Designing an antibody Fv against the sulfur carrier subunit of molybdopterin synthase

This site asks a binder to cover exposed methionine and leucine side chains that lie among carboxylates, threonine hydroxyls and open loop backbone. Burying the greasy parts is favorable, but each polar group that loses its water along the way needs a new partner. The surface belongs to the molybdopterin synthase sulfur carrier subunit from Gammaproteobacteria, and the binder is an antibody Fv. All structures and binding outcomes here are computed estimates, and none has been measured.

Target sequence: MTIKLCFFARFREKLAINEESYTLESTTCTVEQLLMQLAARGEVWSSLFDGSQNVLVAINQNMATLTSSVSDGDEVAFFPPVTGG

Starting design: VH: DVQLQESGPSLVKPSQTLSLTCSVTGDSIANHIWSWIRKFPGNRLEYMGYVSLDGSTLYNPSLKSRISITRDTSKNQYYLDLNSVTTEDTATYYCANMRRHYWGQGTLVTVSA VL: DIVLTQSPATLSVTPGNSVSLSCRASQSISKMLHWYQQKSHESPRLLIKYASTLQSGIPSRFRGRGRGTRFRLSINSVETEDFGMYFCQQFFEELYTFGGGTKLEIK

Structure prediction before any mutation:
Amino acid sequence: MTIKLCFFARFREKLAINEESYTLESTTCTVEQLLMQLAARGEVWSSLFDGSQNVLVAINQNMATLTSSVSDGDEVAFFPPVTGG
Amino acid sequence: DVQLQESGPSLVKPSQTLSLTCSVTGDSIANHIWSWIRKFPGNRLEYMGYVSLDGSTLYNPSLKSRISITRDTSKNQYYLDLNSVTTEDTATYYCANMRRHYWGQGTLVTVSA
Amino acid sequence: DIVLTQSPATLSVTPGNSVSLSCRASQSISKMLHWYQQKSHESPRLLIKYASTLQSGIPSRFRGRGRGTRFRLSINSVETEDFGMYFCQQFFEELYTFGGGTKLEIK
């Protein structure tokens, strides 16, 4: 499964990338599983995606939840909440 | 700091429903997936299932629709109900956040007549 | 279900010696595997995430490696605090599964 990761706002700034082609070996993947994989890259990735900070995720421009499924060819966007909490 | 604490009866009779509460402090349950895991005598771990922030659930098929995981965001708690228990359901039950790797201390539930 | 088979079931070791624990998956799970330690009367503690990434606060004597179906946890120069149960856990699928565990005990 190959997806496109898109990073916005402080995620783009801290990671110094705006997008990445990402390949998963799994046949199924939820948003939470994807976040855990990104966090395992360590360093800044861990601090952004290990669940210590709120992350909003959209799949193909539709807001997603942690249990939403990611499919081959999806565009997955990551951005911070506009308000605290 | 985030803390999870299981509560409920330590003894349940066969055929009854085992009901446990996980109380979460230090974070809101509305933003995460929350899980139940149990450890049998003999140290075998079984993932039982989860409830998500939108109320959706996933359950281990081995529990054959006996399981229900629910939540109450106003109380910052989530719950396990396991119906029609037998002595084989005797285990230490843990609530957990698998992504953040927070686990409760565990509570031993014995199923005995 | 993805079955994780751990071996050996019990491993007796003298402190100071090194050991290696195995976890085998029934299908490829890429690197989607965590290692946990559980001591008596404690909750599971994450040691290694994503097969090889050491969790913050875990001593460097712990090392994970592997991909696909075969994974190993190594402990160099075992210390007395290392005795207890070790579990692998996959998250390749939403239905997480655990290995049967390896008990590390003093020889």

Numbering is sequential along each chain and follows no antibody scheme. Binder residues are labeled heavy or light, and all others belong to the target.

At the start, heavy Arg99 in CDR-H3 lies against Glu32, Leu35 and Met36 of a target helix, reaches Asp50, and hydrogen bonds to the Phe49 backbone. Light Tyr50 and light Phe91 also cover Met36, while CDR-H2 meets the loop from Thr65 to Thr67. Each step modifies the parent sequence, meaning the best design so far.

Step 1 models heavy R99G + light F92L, and the predicted complex is greatly destabilized. Glycine removes the whole arginine side chain, and leucine replaces a CDR-L3 ring that rests on Ser26. The variant has no reliable pose, so the arginine is a plausible cause but cannot be singled out here.

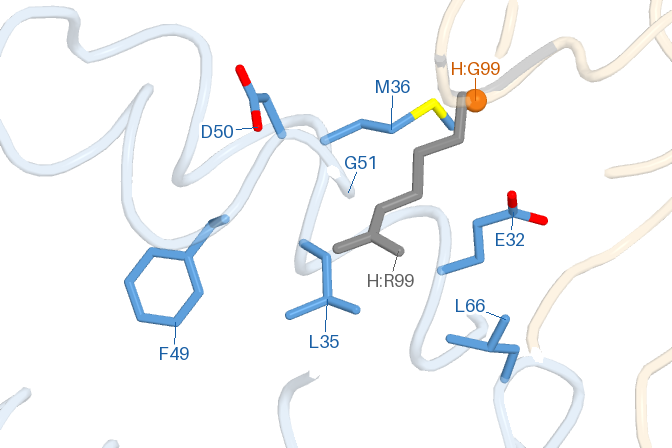
Heavy R99G laid onto the parent pose near target Glu32, Met36 and Phe49, with the old side chain gray, the new one orange and target residues blue. Only one of the repeated predictions is pictured each time, with dashes for its possible hydrogen bonds; the text counts only contacts that most of the models share.

Step 2 is heavy H32D, whose predicted affinity trails that of the parent sequence. This CDR-H1 histidine only grazes Gly51 and Leu66, and the aspartate variant cannot be placed with confidence. Such faint contacts do not explain the loss.

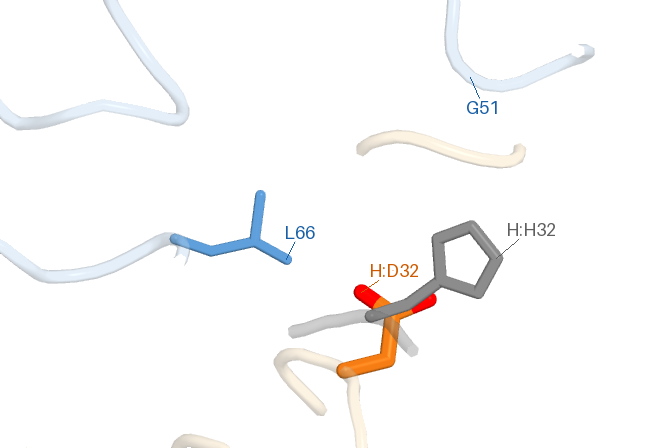
Heavy H32D beside target Gly51 and Leu66.

Step 3, heavy H32Y + light Y50R + light F91T, is a large predicted loss for binding. Both light chain rings on Met36 go at once, and a charge replaces the one that also covers Ala40. That may suit a nonpolar patch poorly, but with three changes and no dependable pose, the cause stays open.

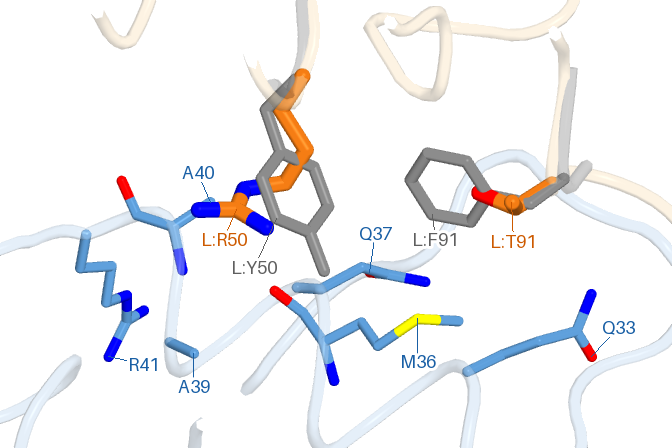
Light Y50R + light F91T laid onto the parent pose near target Met36, Gln37 and Ala40.

In step 4, with heavy Y50D + light F92L introduced, the computed affinity falls sharply. The parent sets heavy Tyr50 against Thr67 and light Phe92 against Ser26, whereas the variant finds no convincing placement. Losing either aromatic contact could be responsible.

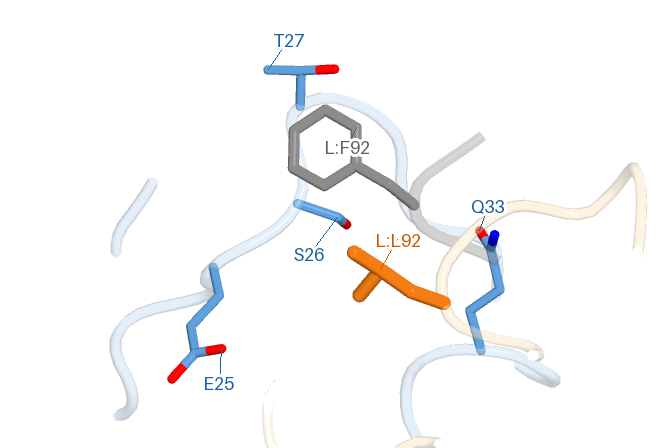
Light F92L near target Glu25, Ser26 and Gln33.

In the step 5 model, the light F91V variant binds more favorably than the parent sequence. Valine keeps the CDR-L3 contact with Met36, and the differences appear elsewhere. Heavy Asp54 gains hydrogen bonds to Thr65 and Thr67, and heavy Ser56 settles against Thr67. Meanwhile heavy Leu53 leaves Thr65 and Leu66, and heavy Arg100 loses its bond to the Gly51 backbone. The smaller side chain probably lets the Fv seat itself differently. This variant becomes the parent sequence.

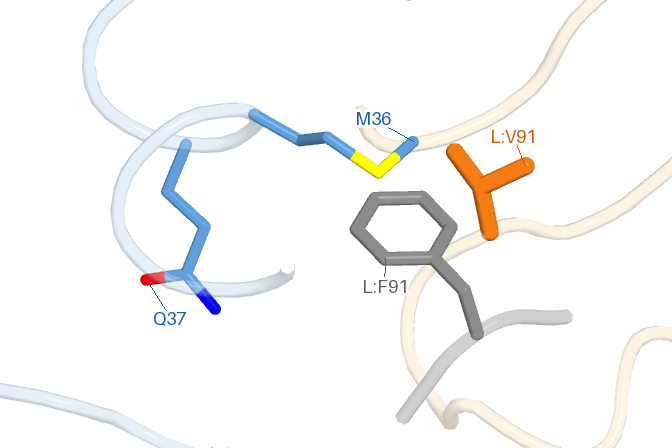
Light F91V beside target Met36 and Gln37.

Step 6 compares heavy N31Y + heavy H32Y with the parent sequence, and the computed outcome is positive for binding. The old CDR-H1 residues hardly reach the target. Now heavy Tyr31 lies against Asn54, and heavy Tyr32 rests on Gly51 and hydrogen bonds to its backbone. Heavy Arg99 also gains a salt bridge to Glu32, and heavy Asp54 closes on Thr65. The longer tyrosines seem to span a gap, and they are carried forward as a pair.

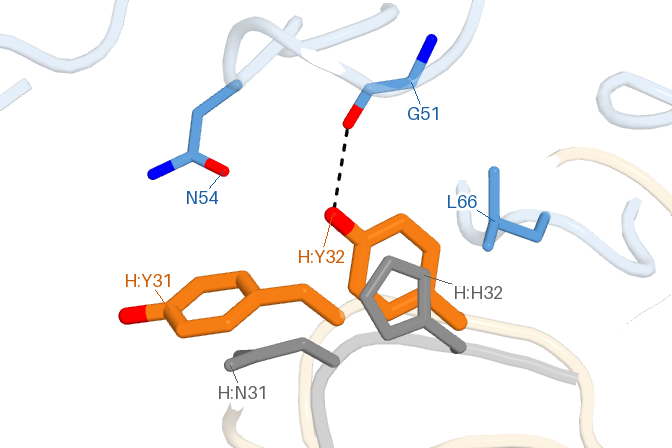
Heavy N31Y + heavy H32Y with target Gly51, Asn54 and Leu66.

When heavy D54S + light S28N + light F92M is modeled in step 7, the complex is destabilized. Heavy Asp54 had a hydrogen bond and close contact with Thr65, whereas serine merely brushes Thr67. Light residue 28 stays marginal, and light Met92 keeps the Glu25 contact and the backbone bond to Gln33 but loses Ser26. The missing Thr65 bond may matter, although it is not tested separately.

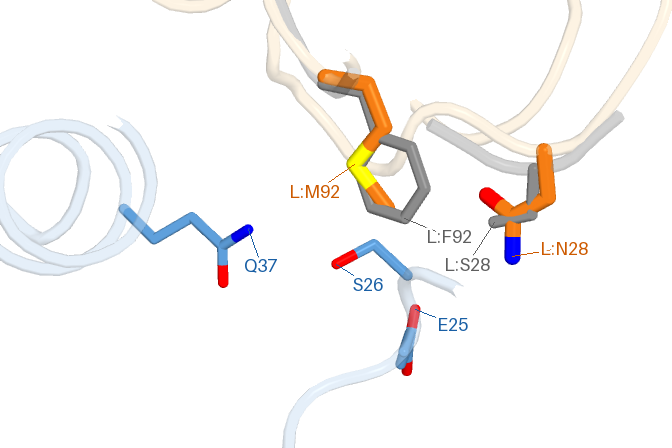
Light S28N + light F92M near target Glu25, Ser26 and Gln37.

Step 8 is heavy L53D, and the affinity it is predicted to confer exceeds that of the parent sequence. The leucine has no lasting contact by now, but aspartate fits against Thr65 and Leu66 and hydrogen bonds to the Leu66 backbone. A short carboxylate is a natural partner for an exposed backbone amide. This apparently outweighs the lost packing of heavy Tyr31 on Asn54 and heavy Ser56 on Thr67. The change is kept.

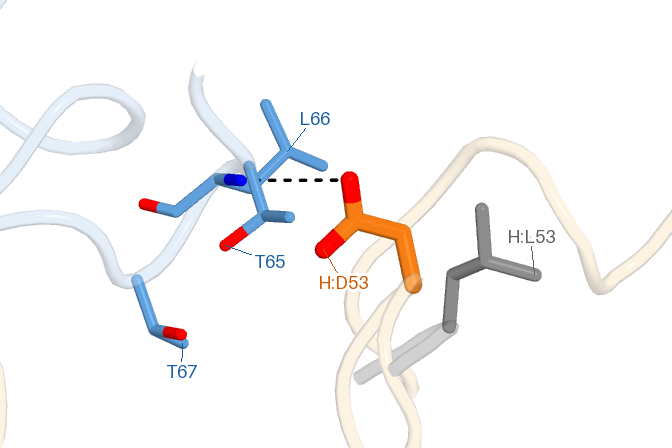
Heavy L53D at target Thr65, Leu66 and Thr67.

Step 9, heavy Y32N + light E94Q, is a predicted loss for binding. Asparagine gives up the tyrosine's hold on Gly51 and only skims Leu66, presumably because it is too short. Light residue 94 shifts from Gln33 to Thr30, which may also contribute. Added contacts from heavy Arg99 to Asp50 and light Tyr96 to Met36 do not compensate.

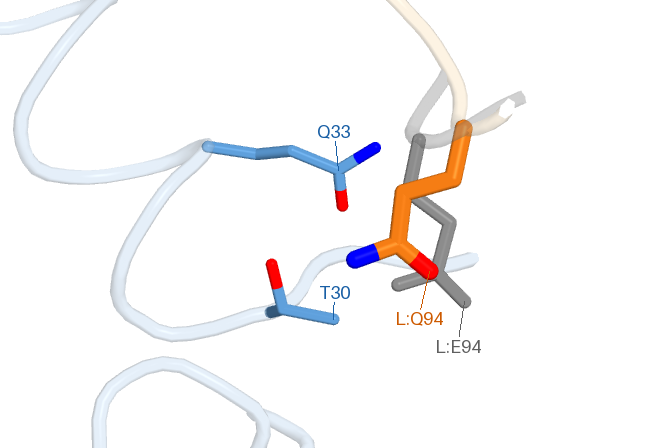
Light E94Q with target Thr30 and Gln33.

With heavy A30S + light V91T + light F92G introduced in step 10, the expected affinity holds about steady, so the parent sequence stays. Heavy residue 30 has no stable contact in either form, and light Thr91 still meets Met36. Light Gly92 loses the ring's contacts with Glu25 and Ser26 but retains its backbone bond to Gln33, while heavy Asp54 lets go of Thr67. The ring appears dispensable in this setting.

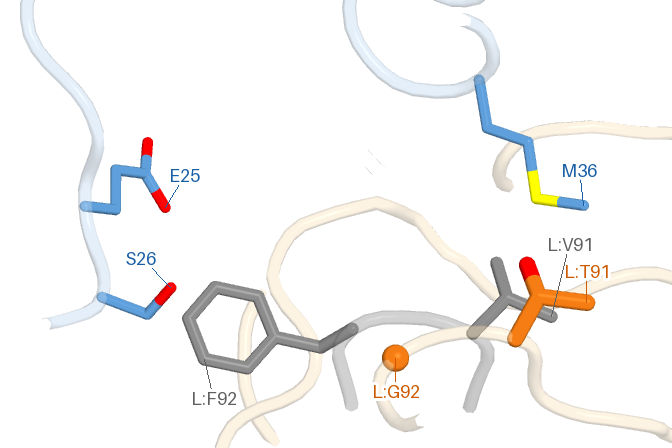
Light V91T + light F92G near target Glu25, Ser26 and Met36.

In the step 11 model, light V91T alone binds about as favorably as the parent sequence and is not adopted. Threonine has nearly the shape of valine and likewise touches Met36, though light Lys31 loses contact with Ala40. Size seems to count for more than polarity here.

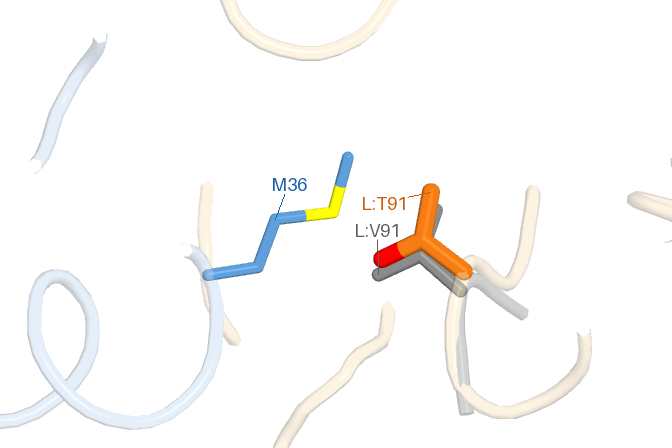
Light V91T beside target Met36.

Step 12 sets heavy S56T against the parent sequence, and the computed outcome is essentially flat. A hydrogen bond from CDR-H2 to Thr67 becomes a packing contact with the same residue, apparently an even trade. Serine stays.

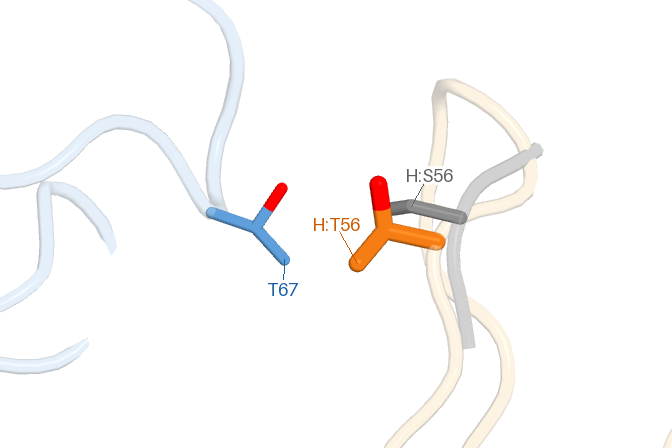
Heavy S56T beside target Thr67.

When heavy R100N + light V91T + light F92G is modeled in step 13, the complex is stabilized. Heavy Asn100 gives up the arginine's contact with Ser52, keeps its packing and hydrogen bond at Gly51, and adds a main chain to main chain bond with Asp50. Light Thr91 stays on Met36, and light Gly92 scarcely reaches Gln33. Farther off, heavy Tyr31 now lies against Asn54, Leu56 and Pro81, while the bond from heavy Asp54 to Thr67 and the contact of light Lys31 with Ala40 disappear.

The neutral results of steps 10 and 11 hint that asparagine matters, perhaps by letting CDR-H3 approach the target backbone. It is not tested alone, however, so the gain belongs to the combination, and all three changes are carried forward.

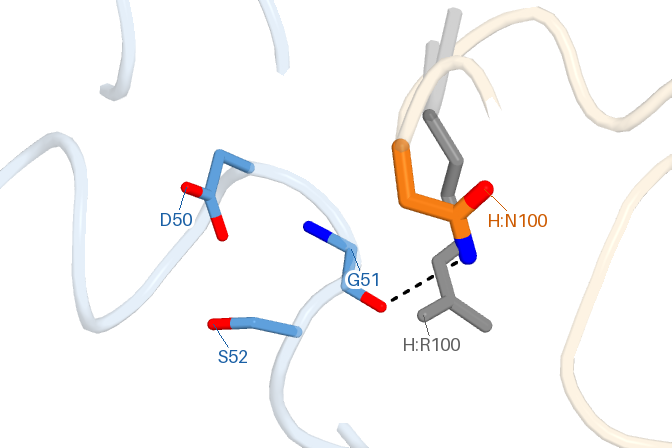
Heavy R100N with target Asp50, Gly51 and Ser52.

Step 14 is heavy R99T, whose predicted affinity trails far behind that of the parent sequence. The arginine spans Glu32, Leu35, Met36, Asp50 and Gly51, with a salt bridge to Glu32 and a hydrogen bond to the Phe49 backbone. Threonine has neither the reach nor the charge, which probably explains why no reliable pose emerges.

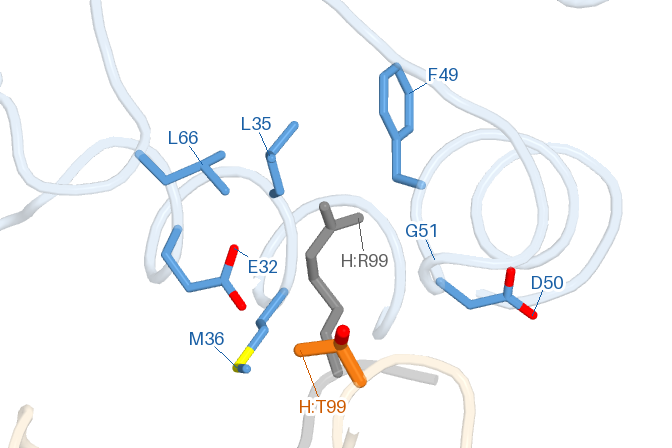
Heavy R99T laid onto the parent pose among target Glu32, Leu35, Met36 and Phe49.

Step 15, heavy D27L + heavy D53M + light E94L, is a large computed loss for binding. Heavy Leu27 loses the aspartate's hydrogen bond to Asn54, heavy Met53 touches Leu66 without bonding to its backbone or meeting Thr65, and light Leu94 loosens from Thr30. Heavy Tyr31 also leaves its patch, although heavy Ile33 gains Thr67. Nonpolar side chains seem poor substitutes for these carboxylates as a group.

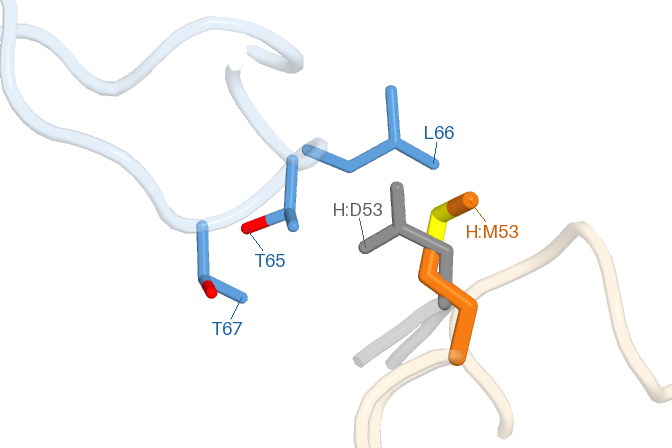
Heavy D53M at target Thr65, Leu66 and Thr67.

With heavy R99N introduced in step 16, the predicted affinity falls steeply, and the variant has no trustworthy placement. Asparagine can donate hydrogen bonds, but it is short and neutral. Polarity alone appears insufficient to link Glu32 with the Phe49 backbone as arginine does.

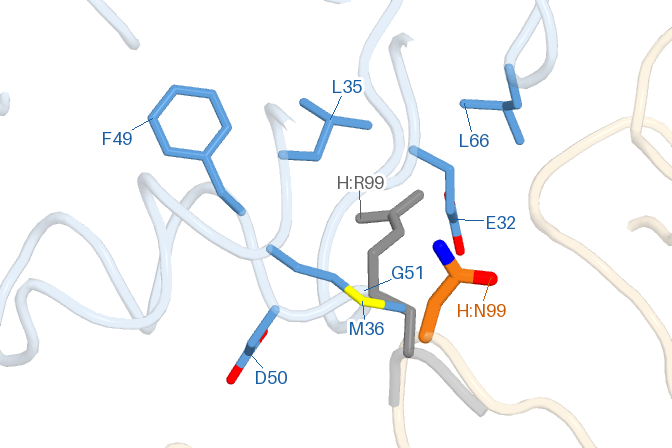
Heavy R99N laid onto the parent pose among target Glu32, Met36, Phe49 and Asp50.

The best design is the one from step 13, which differs from the start by heavy N31Y + H32Y + L53D + R100N and light F91T + F92G. Its interface is modeled with confidence, and it is predicted to bind far better than the starting Fv.

Final design: VH: DVQLQESGPSLVKPSQTLSLTCSVTGDSIAYYIWSWIRKFPGNRLEYMGYVSDDGSTLYNPSLKSRISITRDTSKNQYYLDLNSVTTEDTATYYCANMRNHYWGQGTLVTVSA VL: DIVLTQSPATLSVTPGNSVSLSCRASQSISKMLHWYQQKSHESPRLLIKYASTLQSGIPSRFRGRGRGTRFRLSINSVETEDFGMYFCQQTGEELYTFGGGTKLEIK

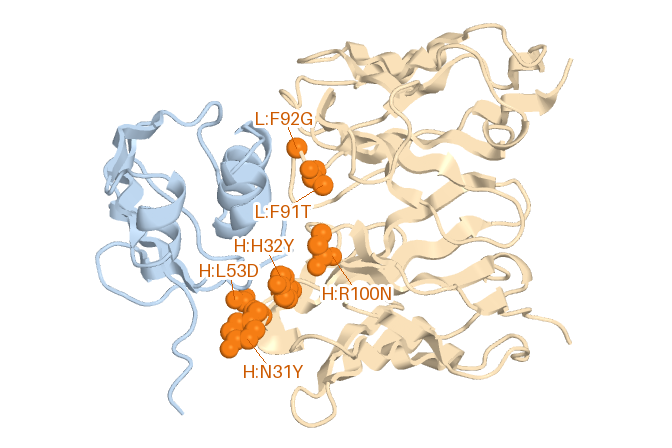
The whole final complex, with the target pale blue, the binder pale orange and side chains that differ from the start as orange spheres.

The predictions favor, most clearly, an arginine at heavy 99, long enough to lie across Leu35 and Met36 while pairing with Glu32 and the Phe49 backbone. Around it they favor hydrogen bonding to the target's loops. Tyrosines at heavy 31 and 32 and asparagine at heavy 100 engage the stretch from Asp50 to Leu56, with heavy Asp27 bonding to Asn54, although their support comes from combined changes. Aspartates at heavy 53 and 54 suit Thr65 and Leu66, with the firmer evidence at heavy 53.

On the light chain, the models prefer a small branched residue, valine or threonine, at light 91 against Met36, which light Met32 and light Tyr50 also cover. Salt bridges from light Lys49 to Asp50 and light Arg67 to Glu25 are present but untested. Light 92 can do without its ring, and heavy 56 accepts serine or threonine. The predictions argue against a short neutral residue at heavy 99, aspartate at heavy 32, and wholesale replacement of interface carboxylates with greasy side chains. More tentatively, they also disfavor putting a charge in place of Tyr50 on either the heavy or the light chain.